Biochemist: The target is a bacterial dihydroneopterin aldolase: MIEFDINGIKLYGFHGLYERERELGQFFKIDISYIMKKGKPYPDYTEVIKTATDVFLEHKYHYLEDVADALCDKILSLFHVESVKIRVTKLHPPLNIDVENVSCTVEKRK

The starting nanobody, numbered sequentially along its chain, is: QVQLVESGGGLVQAGGSLRLSCAASGRTDSILQAGWFRQAPGKEREFVAVVNALGGATDYAHSVKGRFTISRDNAKNTVYLQMNSLKPEDTAVYYCAVNDLDSTEPEFGYWGQGTQVTVSS

The two are predicted to dock like this:
């Protein structure tokens, strides 16, 4: 089993339940882990990063779960991996309570 | 360790056009996103447009969508903002900013000094 990790992709994006989040934006962090398929060429991790950054900006989601879900689906569709795990973190969530961040992790298999 | 210089601002009549440029120098190979922000007198700085460095995906503030276009010339390390159908409410100092792989803060890590855009009615 070979796991490949891409940690700490920091992206400005427009996801969130509040309209001001989708209009004004905020910073997110993307962490990607994938398990390589036996007997297949290894994914080019720079292409994985490119795919993730494009998918992240292409749509505006209300929920972190849907961002992570979309990232998993796209990576599974384009790359020879057995599974992918995506964590999407909202680095400064606009909450009335003192919470450092919030995140969602989605894992999918082929 | 990225320096950004904006240019192309000026005075223009309502309905006119301007093209802003943002030249990047230094350690530009780790840039993930480039964007434009603006600040009018007495107001907070607000988002205008963003472009991804790798795939070229873009997004815009609602108030400028359809009128402004962000683009990037990787060979020149330059980000552009084409501003059409300008309105007096577009009057502001426009700032270029970049986000890179090395930043640990939840903010754009590098900012230019700004260029003034003034739209007269």
């Amino acid at each position: 089993m070979i796991e490949f990790d891409i940690n700490g992709i920091k992206l400005y994006g427009f996801h969130g339940l509040y309209e001001r989040e989708r209009e004004l934006g905020q910073f997110f962090k993307i962490d990607i882990s994938y398990i390589m398929k036996k007997g297949k060429p290894y994914p080019d991790y720079t292409e994985v990063i490119k795919t993730a950054t494009d998918v992240f900006l292409e749509h505006k989601y209300h929920y972190l779960e849907d961002v992570a879900d979309a990232l998993c689906d796209k990576i599974l569709s384009l790359f020879h991996v057995e599974s992918v795990k995506i964590r999407v973190t909202k680095l400064h969530p606009p909450l009335n309570i003192d919470v450092e961040n919030v995140s969602c992790t989605v894992e999918k298999r082929k | 360790q990225v320096q950004l210089v904006e240019s192309g601002g000026g005075l223009v009549q309502a309905g006119g056009s301007l093209r802003l440029s943002c030249a990047a120098s230094g350690r530009t190979d780790s840039i993930l996103q480039a964007g434009w922000f603006r600040q009018a007198p007495g107001k907070e700085r607000e988002f205008v447009a963003v472009v991804n460095a790798l795939g070229g995906a873009t997004d815009y503030a609602h108030s400028v969508k359809g009128r402004f276009t962000i683009s990037r010339d990787n060979a020149k390390n330059t980000v552009y903002l084409q501003m059409n159908s300008l309105k007096p409410e577009d009057t502001a100092v426009y700032y270029c900013a970049v986000n890179d792989l090395d930043s640990t803060e939840p903010e754009f890590g590098y900012w230019g000094q700004g260029t003034q855009v003034t739209v007269s009615s």

Where does it sit?

Structural biologist: It covers the target's strand from Ile9 to Tyr12, nearby Phe14 and Phe27, and a helical face bearing Thr53, Asp54 and Leu57. Lys60, Leu91 and His92 lie in flanking loops. All the structures and effects here come from a prediction model, and real binding may differ.

Biochemist: What does Ala57 to Tyr do in the binder's CDR2?

Structural biologist: It is expected to hurt. Alanine rests against the target's Leu57, whereas the tyrosine variant has no reliable placement. The ring may be too bulky here.

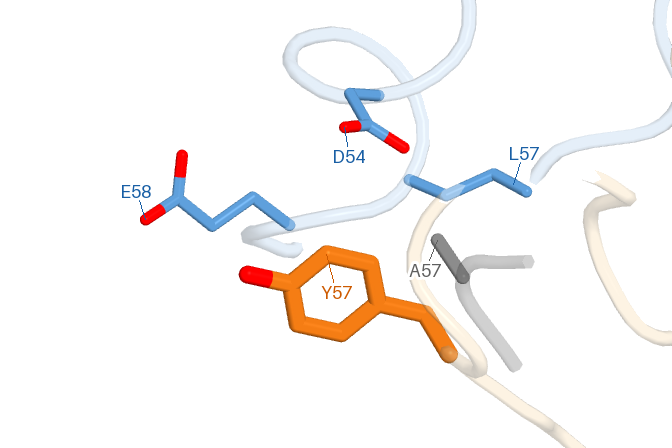
Ala57 to Tyr near target Asp54, Leu57 and Glu58, with the old side chain gray, the new one orange and target residues blue. Throughout, dashed lines are the polar contacts of just the one model drawn; the text goes by what most predictions agree on, which may be fewer bonds.

Biochemist: And Phe108 to Trp, in CDR3?

Structural biologist: That should help greatly, and the variant becomes the incumbent, our best design so far. Both rings lie against the target's Tyr12 and Phe27, so the larger indole probably covers the same aromatic patch more fully.

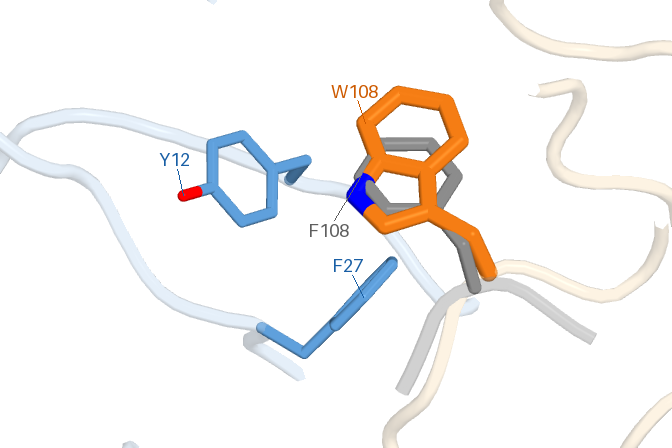
Phe108 to Trp beside target Tyr12 and Phe27.

Biochemist: With Trp108 in place, what about Asn52 to Glu in CDR2?

Structural biologist: The prediction is that it hurts. Asparagine hydrogen-bonds to the target's Asp54 and the backbone of Thr53. Glutamate still touches Thr53 and Leu57 but loses those bonds, and its charge may sit poorly near Asp54.

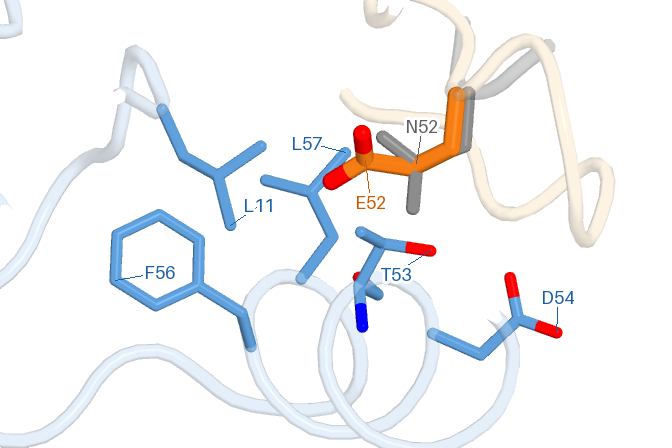
Asn52 to Glu with target Thr53, Asp54 and Leu57.

Biochemist: How does Asn99 to Ser fare in CDR3?

Structural biologist: Little change is expected, so the incumbent stays. Serine keeps the contact with the target's Phe27 but drops the hydrogen bond to Lys10's backbone. The binder's Glu105 and Glu107 also lose their bonds to Lys10. The contacts don't explain why this costs so little.

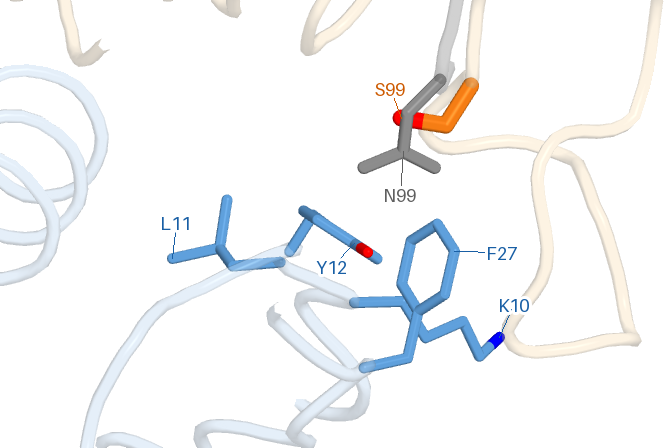
Asn99 to Ser near target Lys10 and Phe27.

Biochemist: Further along that loop, Pro106 to Ser?

Structural biologist: It should make little difference. Proline leans on the target's Leu91 and His92. Serine gives up Leu91 but hydrogen-bonds to His92, plausibly an even trade.

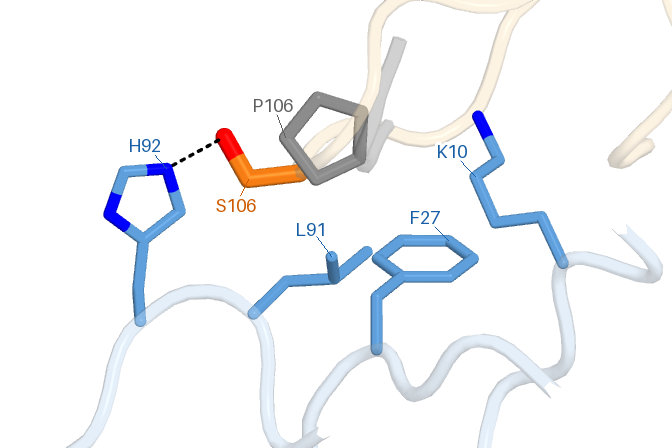
Pro106 to Ser beside target Leu91 and His92.

Biochemist: What if the swap is Asn99 to Gly?

Structural biologist: This is expected neither to help nor to hurt. Glycine makes no lasting contact, and the neighboring bonds to the target's Lys10 disappear as with serine. Asparagine's side chain seems dispensable.

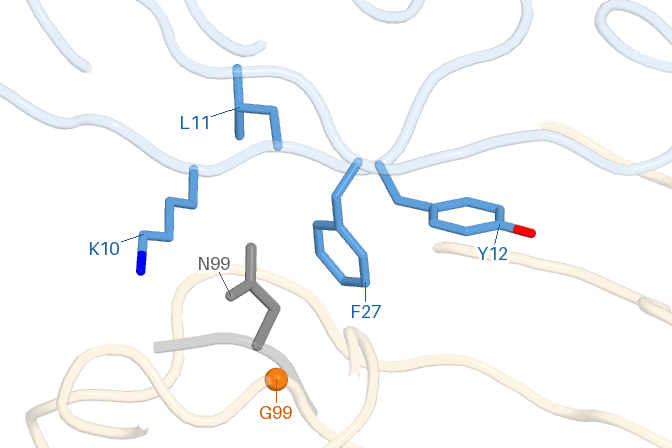
Asn99 to Gly near target Lys10 and Phe27.

Biochemist: What about Gln33 to Lys in CDR1?

Structural biologist: Expect it to hurt badly. Glutamine nestles against the target's Leu11 and Tyr12 and hydrogen-bonds to Tyr12's backbone. With lysine, the model finds no dependable pose. A charge is probably a poor substitute for an amide against this strand.

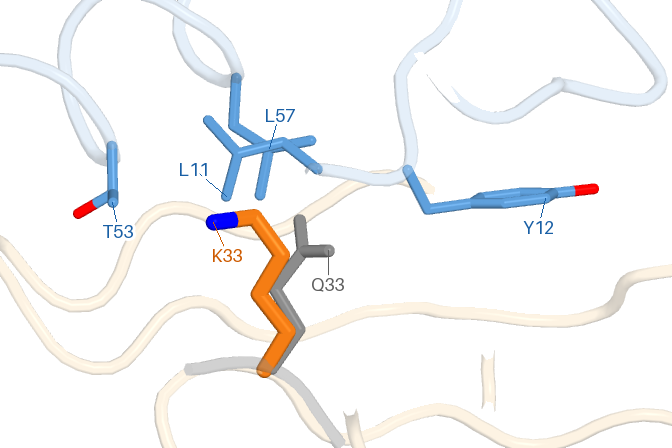
Gln33 to Lys, overlaid on the earlier design's pose, with target Leu11 and Tyr12.

Biochemist: And Ala57 to Asn?

Structural biologist: That swap is predicted to hurt. The binder's alanine touches the target's Asp54 and Leu57. Asparagine keeps Leu57 and bonds to Asp54's backbone, but the binder's Asp59 leaves Leu57, and Glu105 and Glu107 release Lys10. Although the binder's Leu101 now reaches Ile49, the larger side chain appears to disturb the overall fit.

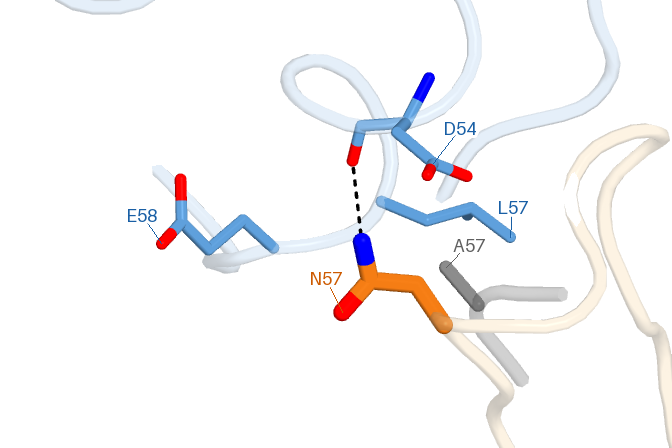
Ala57 to Asn beside target Asp54, Leu57 and Glu58.

Biochemist: What happens with Asn52 to Phe?

Structural biologist: It should hurt severely, and no trustworthy pose emerges. Phenylalanine cannot make asparagine's hydrogen bonds to the target's Thr53 and Asp54, and its ring may crowd the helix.

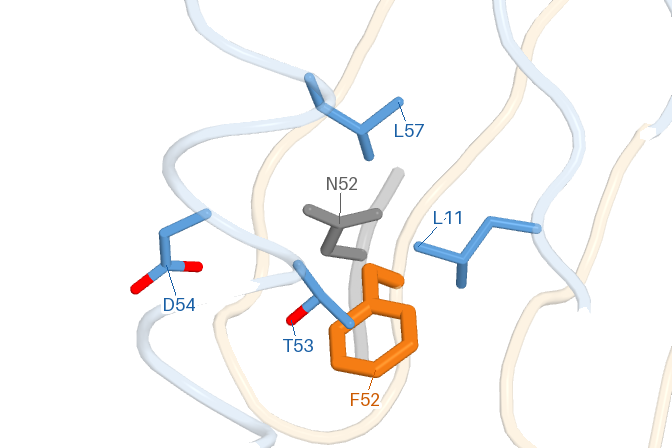
Asn52 to Phe near target Thr53, Asp54 and Leu57.

Biochemist: How about Asn99 to Asp?

Structural biologist: This one is expected to help, and it takes over as incumbent. Asparagine's contact with the target's Phe27 and bond to Lys10's backbone give way to a salt bridge with Lys10. The binder's Ser103 also gains a backbone hydrogen bond to that lysine. Since serine and glycine change little, the negative charge is the likely benefit.

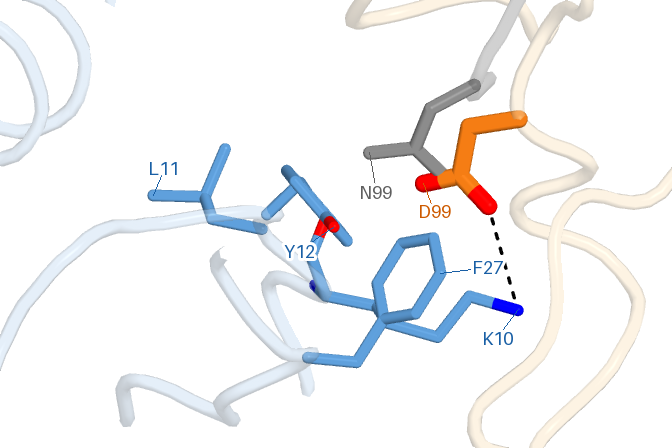
Asn99 to Asp with target Lys10 and Phe27.

Biochemist: Keeping Asp99, what does Asp59 to Gln do in CDR2?

Structural biologist: It is predicted to help, giving a new incumbent. Aspartate touches the target's Phe14 and Leu57 and forms a salt bridge with Lys60. Glutamine loses the bridge but lies against all these residues and hydrogen-bonds to Leu57's backbone. A longer, neutral side chain may suit this partly hydrophobic surface better.

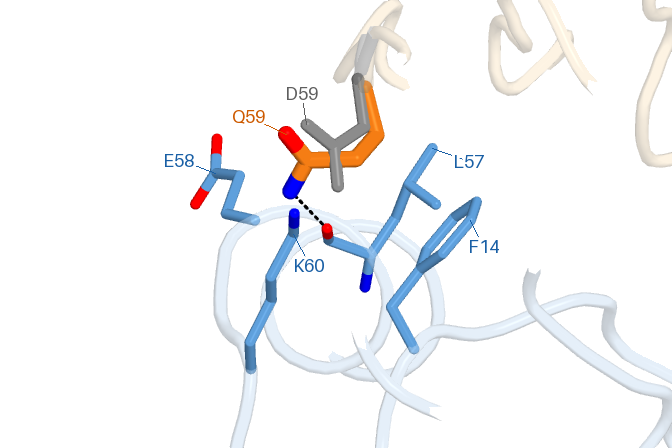
Asp59 to Gln among target Phe14, Leu57 and Lys60.

Biochemist: And Leu32 to Ile in CDR1?

Structural biologist: No real effect is expected, so leucine stays. Either side chain only grazes the target's Ile9, Lys10 and Leu11, so the branching probably matters little.

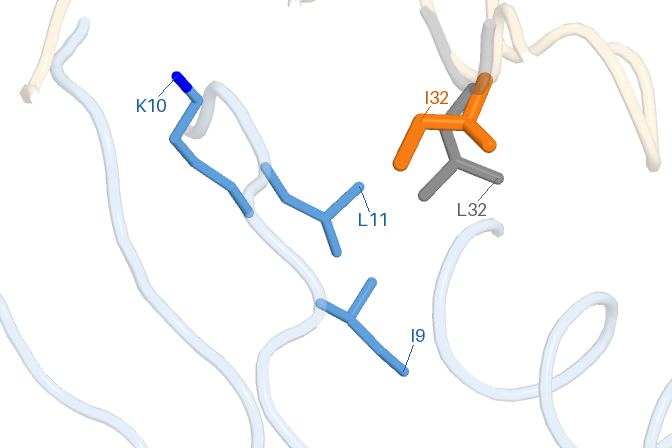
Leu32 to Ile near target Ile9, Lys10 and Leu11.

Biochemist: What about Ala57 to Pro?

Structural biologist: The model has it hurting a great deal. In the incumbent, alanine touches the target's Asp54, Leu57 and Glu58, and its backbone hydrogen-bonds to Asp54. Proline keeps only Leu57, and its lack of a backbone NH could explain the missing bond. Despite some new contacts elsewhere, the binder's Asn52 loses its bond to Thr53, Val50 leaves Leu57, and Gln33 stops packing against Tyr12.

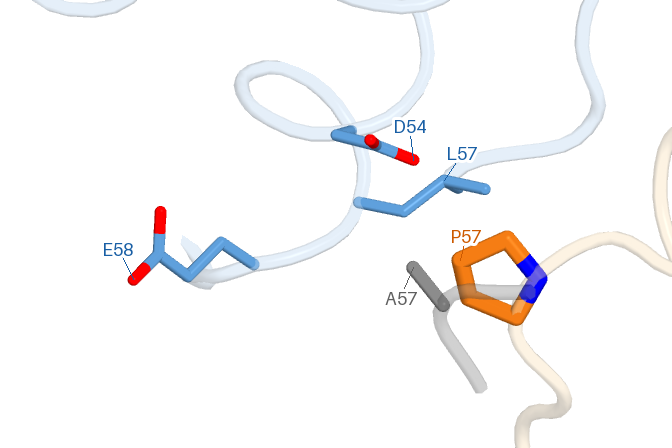
Ala57 to Pro beside target Asp54, Leu57 and Glu58.

Biochemist: How does Asp99 to Leu compare?

Structural biologist: It is expected to hurt. Leucine reaches the target's Leu11 and Phe27, but the binder's Glu107 loses its backbone bond to Lys10. Aspartate only brushes Lys10 in the current incumbent, so its salt bridge is not constant. Still, a negative charge may suit that neighborhood better than a hydrophobic group.

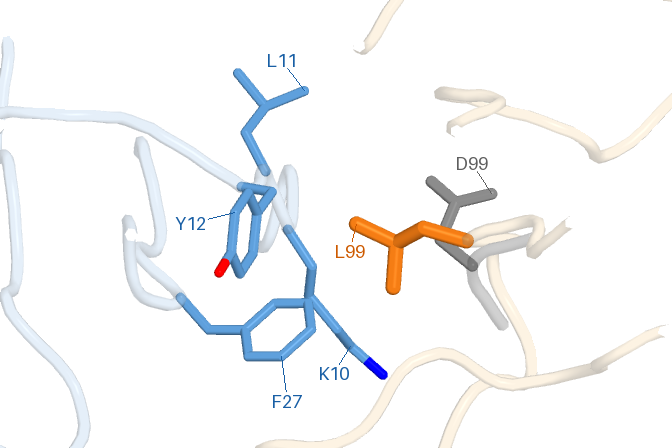
Asp99 to Leu with target Lys10, Leu11 and Phe27.

Biochemist: And Asn52 to Val?

Structural biologist: Valine should hurt. It touches the target's Leu11 and Thr53 without asparagine's hydrogen bonds. The binder's Ala57 also lets go of Asp54, and Val50 of Leu57. New contacts, including a salt bridge from the binder's Glu44 to the target's Arg20, apparently don't compensate.

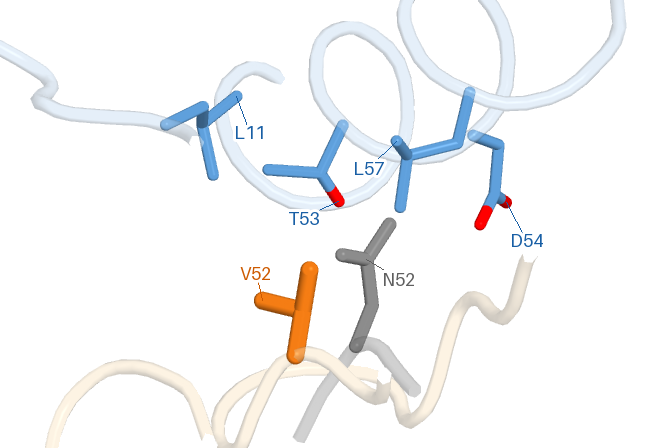
Asn52 to Val near target Leu11, Thr53 and Asp54.

Biochemist: What does Asn52 to Leu do?

Structural biologist: It is also expected to hurt. Leucine is close to asparagine in size and still meets the target's Thr53 and Leu57, but the hydrogen bonds are gone. Together with the other swaps here, that suggests the amide matters more than filling the space.

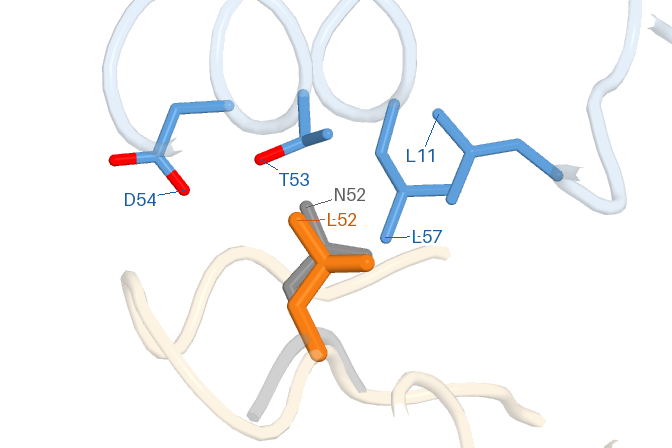
Asn52 to Leu with target Thr53, Asp54 and Leu57.

Biochemist: And Val50 to Ala in CDR2?

Structural biologist: That is predicted to hurt greatly. The binder's valine sits against the target's Phe14 and Leu57, while the alanine variant cannot be placed with confidence. Trimming the methyl groups probably leaves a gap in this hydrophobic contact.

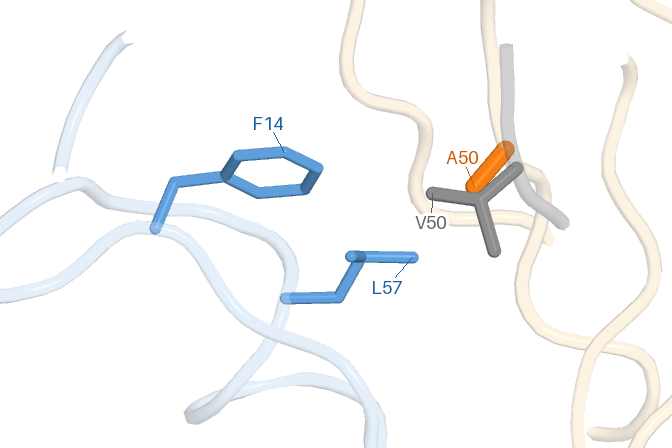
Val50 to Ala beside target Phe14 and Leu57.

Biochemist: Which design comes out best overall?

Structural biologist: The one carrying Phe108 to Trp, Asn99 to Asp and Asp59 to Gln. It is predicted to be far better than the start, with a confidently modelled interface. Its sequence is: QVQLVESGGGLVQAGGSLRLSCAASGRTDSILQAGWFRQAPGKEREFVAVVNALGGATQYAHSVKGRFTISRDNAKNTVYLQMNSLKPEDTAVYYCAVDDLDSTEPEWGYWGQGTQVTVSS

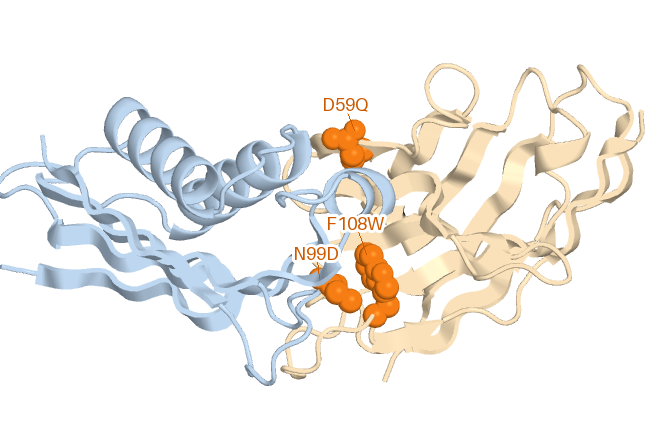
The final complex, with the target pale blue, the binder pale orange and side chains that differ from the start as orange spheres.

Biochemist: So what does this target want from a binder?

Structural biologist: The predictions favor a large aromatic, tryptophan, at binder position 108 against the target's Tyr12 and Phe27, and valine at 50 against Phe14 and Leu57. They favor neutral amides that hydrogen-bond to the target's backbone: Gln33 to Tyr12, Asn52 to Thr53 and Gln59 to Leu57. Binder position 57 does best as a small alanine, and 99 as aspartate near the target's Lys10, which CDR3 also holds through backbone bonds. Positions 32 and 106 tolerate the swaps tried.

On the binder, the predictions argue against lysine at 33, shrinking Val50, glutamate or hydrophobic residues at 52, larger side chains or proline at 57, and leucine at 99.